# Reading a nanobody interface on a predicted transglutaminase-like proteinase

Target, a predicted transglutaminase-like cysteine proteinase from Roseobacteraceae (possibly one domain of it): MKTLANMAGAISRSGWVGRISTSLIAGMSMTISVEVSQAGAFIPNQGRIAAPKAAATLCATYRWACAKSNRARSPELGKISAVNRKINRSTREISDDAQYRREDHWALPSRRGGDCEDFALLKKRELIGMGYAPDRLLLTTVLDRAGRPHAVLVARTENGDFVVDNLRDTIKPWNKTGYTFLRMQDPSAPHRWVSLNVKG

Starting nanobody (VHH): QVQLVESGGGLVQAGGSLRLSCAASGSISRSNSMGWYRQAPGKQRELVAAITVLGNTNYADSVKGRFTISRDNAKNTVYLQMNSLKPGDTAVYYCNLLQLLRRSLEEYWGQGTQVTVSS

The two are predicted to dock like this:
Amino acid sequence: MKTLANMAGAISRSGWVGRISTSLIAGMSMTISVEVSQAGAFIPNQGRIAAPKAAATLCATYRWACAKSNRARSPELGKISAVNRKINRSTREISDDAQYRREDHWALPSRRGGDCEDFALLKKRELIGMGYAPDRLLLTTVLDRAGRPHAVLVARTENGDFVVDNLRDTIKPWNKTGYTFLRMQDPSAPHRWVSLNVKG
Amino acid sequence: QVQLVESGGGLVQAGGSLRLSCAASGSISRSNSMGWYRQAPGKQRELVAAITVLGNTNYADSVKGRFTISRDNAKNTVYLQMNSLKPGDTAVYYCNLLQLLRRSLEEYWGQGTQVTVSS
């Protein structure tokens, strides 16, 4: 049939040009798709900022809290949840340990227990002891839903940032908390801090 | 100041079992964790399992349900029960001790023990 031969010739020329354009766009689209699917899962940051005043001596007092490690695993939600529940329930027993260092707010729990900063630090220590990466367990300052200063531990998993909170046993994605995120330890250099200024 | 001595490695058929042991001696703090890492040729050393003094455990996904870590705190000895072994479990297994001091983190490694799983 003469019509099929003529269409085959035209398709050949159009198909070559179309295939090149489509392939390039598809490759770019696939790359963009992957990045978009992960971007909302992690707390965006707005660059380096000074540590919170209460954290001024954190790294000198607790060197492990500011360490970076390439040999450790990313945190897993099940283990994070178990540690969060255990420490939230047992804080007073840990707080009966004597501690004379009172010049910073980020300290392991004392005789009265601890405030939100102290819980976050203790949870970080326990999770490091379980083999999780210190640079994926990020001390973070927030405003709670009432606008009050609060502190949490952010667990940076392969699938996003999750909030480990002394106010609740459940682990929530950062963007399901209703918190305003202020400053967080820098995942690339945890002795430094990054500005967040974003509502979860 | 801490020495780690592994034992229990060897050659085993796929589907078989091995038990690794690691005894720690020297100046060992109350606040520590012990564990096992492994390294296959051409690959990075990876965590297999870890256990804290309080009994909290962590397993690599590839070994969950097949391997069990346990410890004897009085002897500062950690054990890895390895069941349903696969050729992919072939590696040098290293004992690790991590001391979580208030101001510092001290890490110690054993010499390694070979585990070979044949088809």
């Amino acid at each position: 049939m003469k019509t099929l031969a003529n269409m085959a010739g035209a398709i050949s020329r159009s198909g070559w040009v179309g295939r090149i354009s489509t392939s390039l766009i598809a490759g770019m689209s696939m790359t963009i798709s992957v990045e978009v699917s992960q971007a909302g899962a992690f707390i965006p940051n707005q660059g380096r900022i000074a540590a919170p005043k209460a954290a001024a001596t954190l790294c000198a007092t607790y060197r492990w809290a500011c360490a970076k490690s390439n040999r450790a695993r990313s945190p897993e939600l099940g283990k994070i949840s178990a540690v969060n529940r255990k420490i939230n329930r047992s804080t007073r027993e840990i707080s009966d340990d004597a501690q004379y260092r009172r010049e910073d707010h980020w300290a392991l729990p004392s005789r009265r227990g601890g405030d939100c900063e102290d819980f976050a630090l203790l949870k970080k220590r326990e999770l490091i002891g379980m083999g999780y990466a210190p640079d994926r367990l990020l001390l973070t300052t927030v405003l709670d839903r009432a606008g009050r200063p609060h502190a949490v531990l952010v667990a940076r998993t392969e699938n996003g940032d999750f909030v480990v909170d002394n106010l609740r046993d459940t682990i929530k994605p950062w963007n399901k908390t209703g918190y305003t995120f202020l400053r967080m330890q820098d995942p690339s250099a945890p002795h430094r801090w990054v500005s967040l200024n974003v509502k979860g | 100041q801490v020495q780690l001595v592994e034992s229990g490695g060897g050659l085993v058929q796929a589907g078989g079992s091995l038990r690794l042991s690691c005894a720690a001696s020297g100046s060992i703090s109350r606040s520590n964790s012990m564990g096992w890492y492994r390294q296959a040729p051409g690959k990075q050393r990876e965590l297999v399992a870890a256990i804290t003094v309080l009994g909290n455990t962590n397993y690599a996904d590839s070994v969950k349900g097949r391997f069990t870590i346990s410890r004897d705190n009085a002897k500062n000895t950690v054990y890895l029960q390895m069941n349903s072994l696969k050729p992919g479990d072939t590696a040098v297994y290293y004992c690790n001790l991590l001391q979580l001091l208030r101001r510092s983190l001290e890490e110690y490694w054993g010499q390694g023990t070979q585990v070979t799983v044949s088809s």

The site was largely helical, taking in target residues A60 to W64, K79 to K86 and L122 to M130, with loop residues such as R71, R73 and Y132 alongside. Nanobody numbering runs sequentially along the chain. All structures and binding effects here are model predictions, and experiments might tell a different story.

A script chose the edits, and each mutant was built on and compared with the working design, the best up to that point. The starting nanobody could not be placed on the target with confidence.

## The CDR3 loop

L98→Y was predicted to bind more weakly. Neither version of this CDR3 position gave a reliable pose, so no contacts could explain the difference. Leucine stayed.

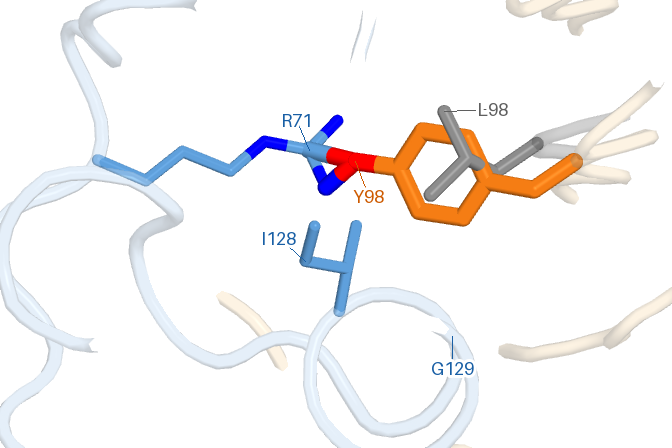
Nanobody L98→Y near target R71, I128 and G129, with the old side chain in gray, the new one in orange and target residues in blue. Dashes in these pictures mark polar contacts in a single prediction; the text follows the consensus of the predictions, so the two can differ.

L101→W outperformed the starting sequence in silico and became the working design. The complex now had a credible pose, yet the tryptophan made no consistent contact with the target. It may have influenced the shape of CDR3, but the contacts left the gain unexplained.

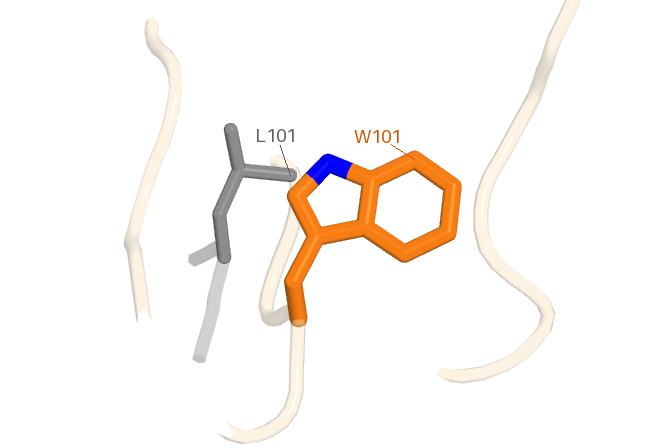
Nanobody L101→W, with no target residue near enough to draw.

## Around target E126, G129 and M130

S33→N, in CDR1, was predicted to bind much more weakly and was dropped. The serine had rested on target G129 and hydrogen-bonded to its backbone, whereas asparagine left the pose uncertain. Glycine lets a partner come very close to the main chain, and the larger amide probably did not fit.

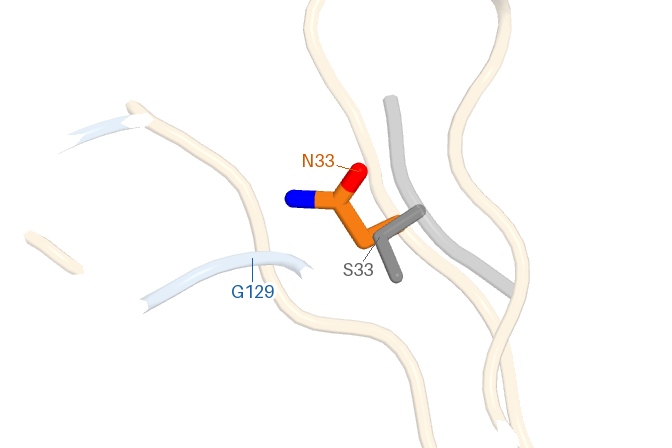
Nanobody S33→N beside target G129.

T52→I, in CDR2, was predicted to bind more tightly and was kept. Threonine had hydrogen-bonded to target E126 and packed against E126 and G129. Isoleucine gave up that bond and lay against G129 and M130, a natural partner for a hydrocarbon side chain. Elsewhere, nanobody S31 picked up a bond to E126 as N56 lost one, and L54 reached target I87, so the benefit may have come partly from this rearrangement.

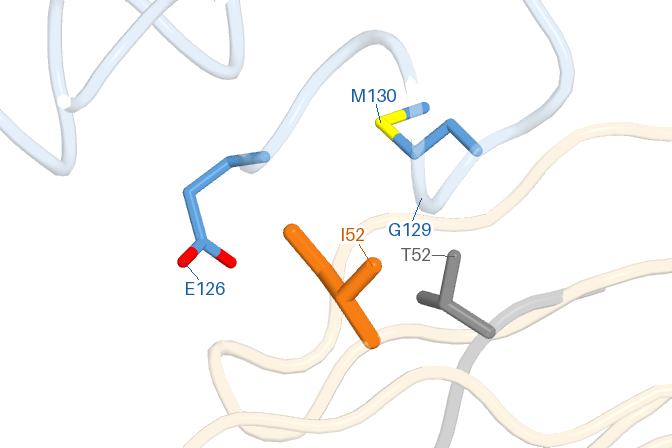
Nanobody T52→I with target E126, G129 and M130.

I52→S underperformed badly in silico. The packing on target G129 and M130 went, and no dependable pose replaced it. In this background the interface seemed to need more bulk at position 52, and isoleucine was retained.

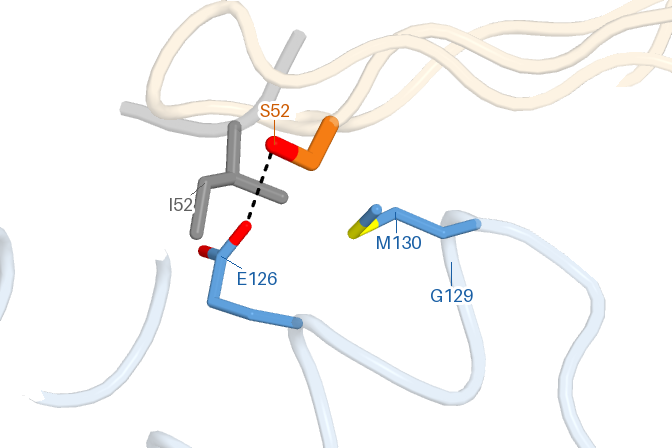
Nanobody I52→S among target E126, G129 and M130.

## CDR3 near target W64 and R125

L100→I was predicted to bind far more weakly and was discarded. The leucine had packed against target R125, E126 and G129, with its backbone hydrogen-bonded to R125; the mutant had no trustworthy pose. Isoleucine is the same size but branches next to the backbone, which may have disturbed the fit or the loop's conformation.

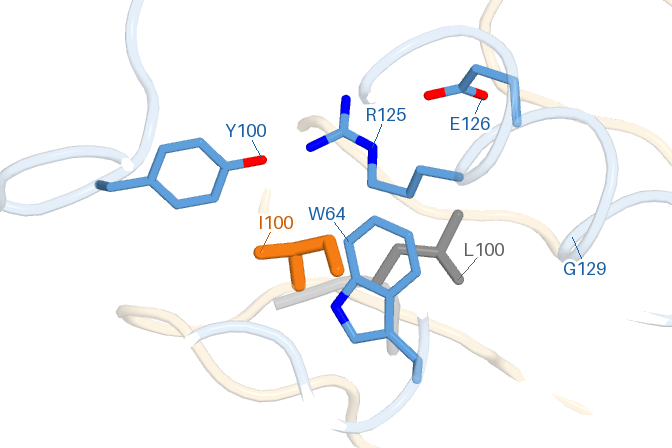
Nanobody L100→I with target W64, Y100, R125, E126 and G129.

Q99→E + L105→E outperformed the working design in silico, and both edits were carried forward. Position 99 had no lasting target contact before or after. At 105, leucine had touched target W64 and I128, and glutamate kept only W64. Meanwhile nanobody L100 moved off G129 onto W64 and I128, A50 met target M130, and the bond from S31 to E126 disappeared. Added negative charge could suit this arginine-rich site, but neither glutamate formed a salt bridge, and neither could be credited alone.

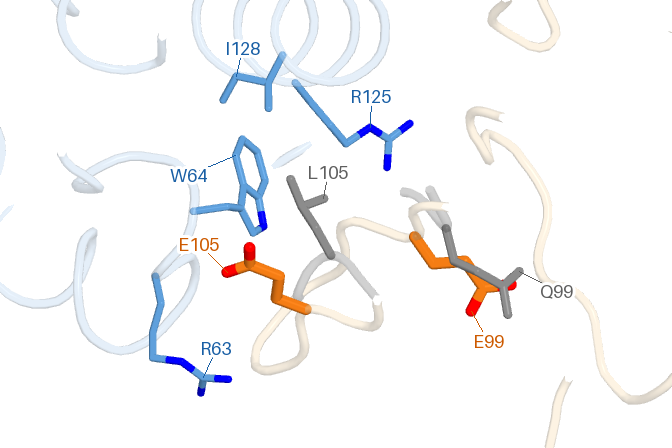
Nanobody Q99→E + L105→E with target R63, W64, R125 and I128.

## CDR1 at target G129

S33→T was predicted to bind much more weakly, so serine remained. Threonine preserves the hydroxyl that had bonded to the backbone of target G129, yet the pose became unreliable. One extra methyl group was apparently too much at such close quarters.

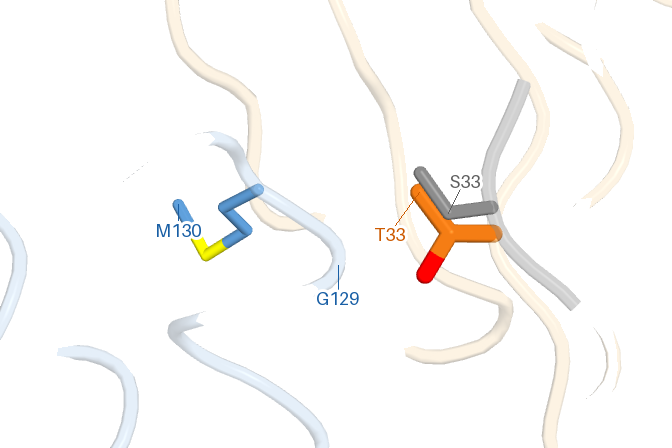
Nanobody S33→T next to target G129 and M130.

S33→N, tried again in the updated background, underperformed by a wide margin in silico and was rejected. Once more, serine's close fit on target G129 gave way to an uncertain pose, consistent with a size limit at this position.

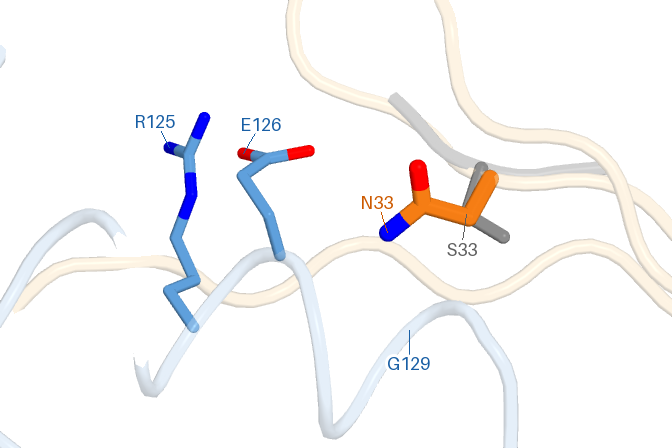
Nanobody S33→N with target R125, E126 and G129.

## CDR2 between target V83 and M130

N56→Y was predicted to bind far more weakly and was set aside. Asparagine had packed against target V83 and M130. Such nonpolar neighbors might be expected to welcome a ring, but the tyrosine mutant had no convincing pose, and the contacts did not reveal why.

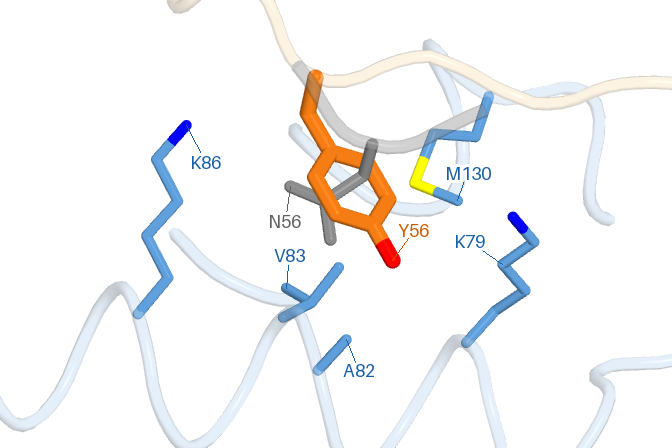
Nanobody N56→Y with target K79, A82, V83, K86 and M130.

I52→S, now alongside E99 and E105, was predicted to bind more tightly and joined the working design. Serine traded the packing on target M130 for a hydrogen bond to E126, while lying against E126 and G129. Its neighbors adjusted: nanobody V53 packed on R125, the L54 backbone bonded to E126, and N56 left V83 and bonded to K86. The hydrogen bonds from S33 to G129 and from the L100 backbone to R125 were lost.

Only the two glutamates distinguished this background from the one in which the same edit had fared so poorly. Perhaps they steadied the complex enough for CDR2 to exchange hydrophobic packing for polar contacts.

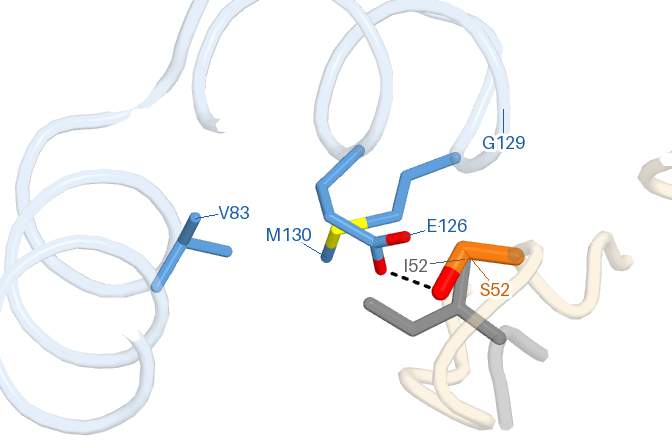
Nanobody I52→S with target V83, E126, G129 and M130.

N56→F outperformed the working design in silico and was adopted. Asparagine had been hydrogen-bonding to target K86 and E126 and touching M130. Phenylalanine packed against all of these plus V83, though the L54 backbone lost a bond to K86. Covering the valine, the methionine and the aliphatic stems of the charged residues plausibly outweighed the lost bonds. Tyrosine may have suffered from its hydroxyl, but it had been tested with isoleucine at 52, so the background could equally have been responsible.

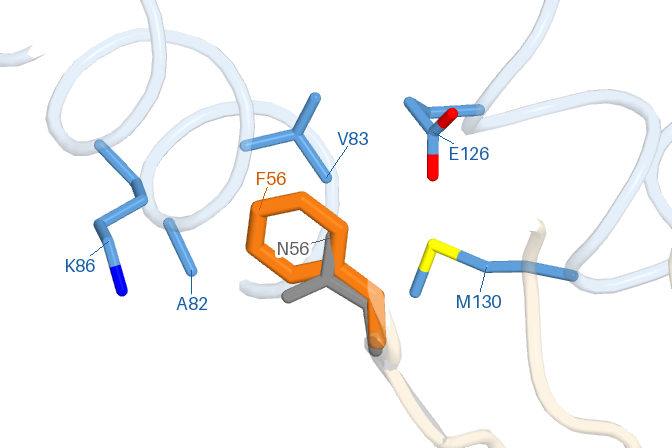
Nanobody N56→F with target A82, V83, K86, E126 and M130.

## Other positions in CDR2 and CDR3

Y59→V left predicted binding essentially unchanged and was not kept. Tyrosine had only grazed target R73, and valine made no persistent contact, so little seemed to be at stake. A new contact between nanobody F56 and target I87 brought no evident benefit.

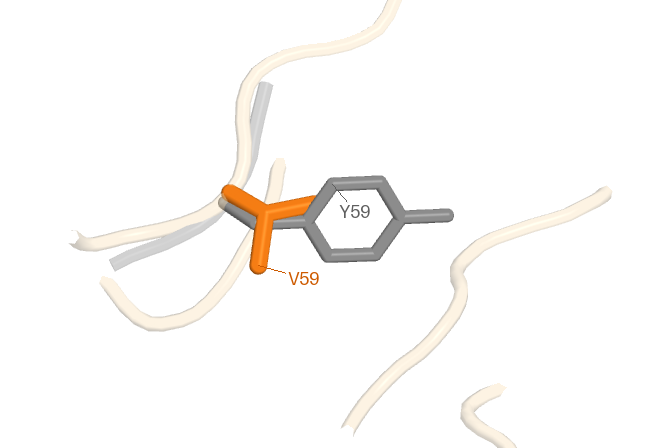
Nanobody Y59→V, with no target residue within drawing distance.

I51→L + L100→F performed on a par with the working design in silico, and neither edit was retained. Position 51 merely brushed target G129 either way. Phenylalanine at 100 kept leucine's packing on W64 and R125 and added I128 and G129. However, the backbone hydrogen bonds from nanobody positions 100 and 101 to W64, and from R103 to T61, disappeared, as did the E105 contact with R63. The broader packing may simply have offset those losses.

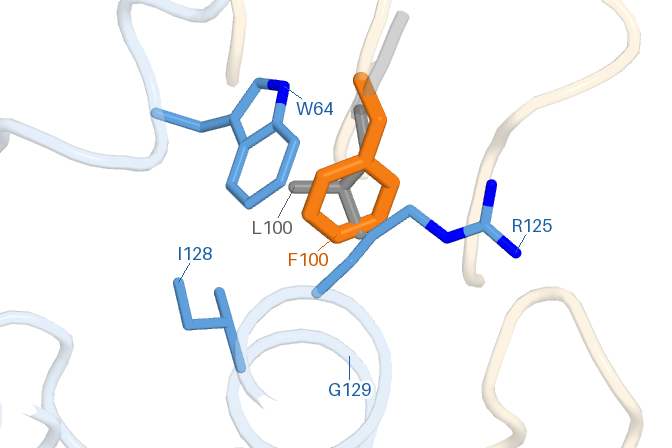
Nanobody L100→F with target W64, R125, I128 and G129.

T57→F made no appreciable difference to predicted binding, and threonine stayed. Both residues hydrogen-bonded to target K79 through the main chain, and the ring found nothing to pack against.

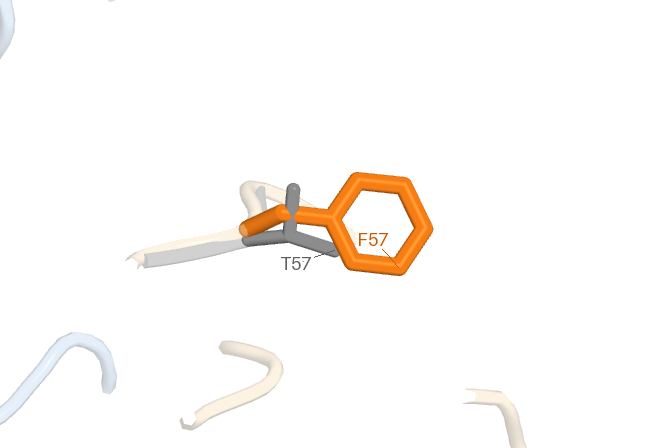
Nanobody T57→F, with no target residue close enough to show.

S104→P roughly matched the working design in silico and was not taken up. Serine had skimmed target R63 and W64, while proline packed on R71 in a shifted pose. Nanobody L54 gained target L122 and L98 gained G129. Against that, Y37 lost its bond to R71, L47 left R73, the L100 backbone released W64, and nanobody K64 came near the like-charged target R73. The gains and losses appeared to cancel.

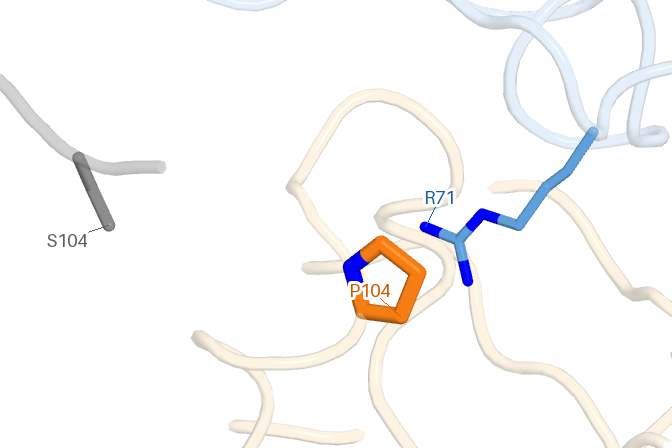
Nanobody S104→P beside target R71, with the old binder laid onto the new pose.

S104→R was predicted to bind about as tightly as the working design, which stood unaltered. Arginine replaced serine's glancing contacts with no stable ones of its own. Nanobody S31 bonded to target R125 and E105 to the W64 backbone, while L100 lost its backbone bond to W64, with no apparent net effect.

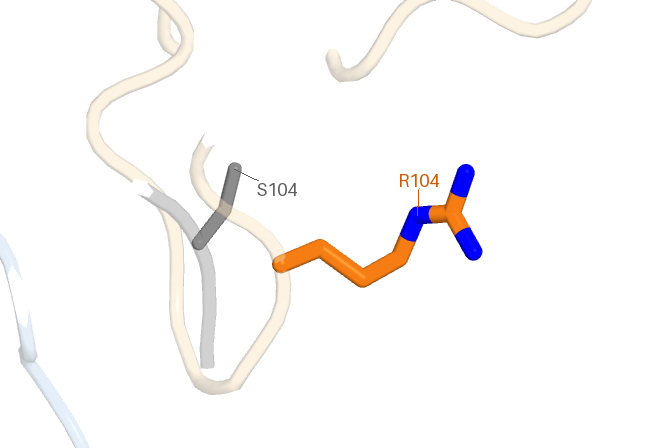
Nanobody S104→R, with no target residue near enough to appear.

## What the target asked of a binder

The best design overall carried T52→S + N56→F + Q99→E + L101→W + L105→E. It had a confidently modelled interface and was predicted to bind much more tightly than the starting nanobody.

Its sequence: QVQLVESGGGLVQAGGSLRLSCAASGSISRSNSMGWYRQAPGKQRELVAAISVLGFTNYADSVKGRFTISRDNAKNTVYLQMNSLKPGDTAVYYCNLLELWRRSEEEYWGQGTQVTVSS

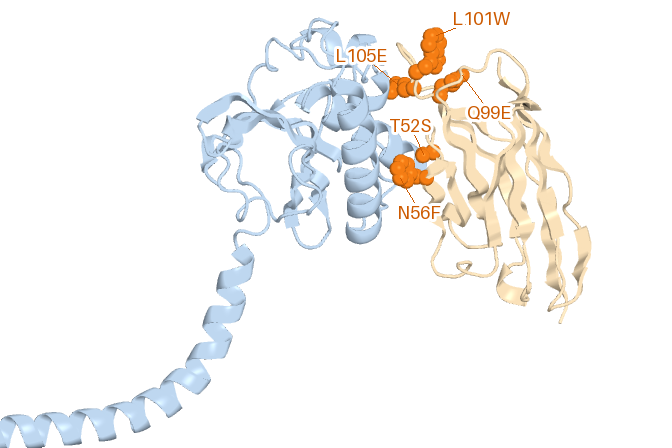
The whole final complex, with the target in pale blue, the nanobody in pale orange and side chains that differ from the start as orange spheres.

The predictions favored a small serine at nanobody position 33, against target G129. In CDR2 they favored phenylalanine at 56, across target V83, K86, E126 and M130, and serine at 52, bonded to E126, though that serine helped only once E99 and E105 were present. Nanobody N58, never varied, bonded to target M130 and Y132.

In CDR3, the predictions favored leucine at 100 against target W64 and R125, with phenylalanine apparently tolerated, along with tryptophan at 101 and the glutamate pair. Main-chain bonds tied this loop to target T61 and W64. Nanobody Y37 and E107, also never varied, held target R71 by a hydrogen bond and a salt bridge, respectively.

The edits to avoid, in the backgrounds tested, were threonine or asparagine at 33, isoleucine at 100, and tyrosine at 56 or 98. Changes at 57, 59 and 104, where the original side chains had little or no contact with the target, offered no predicted gain.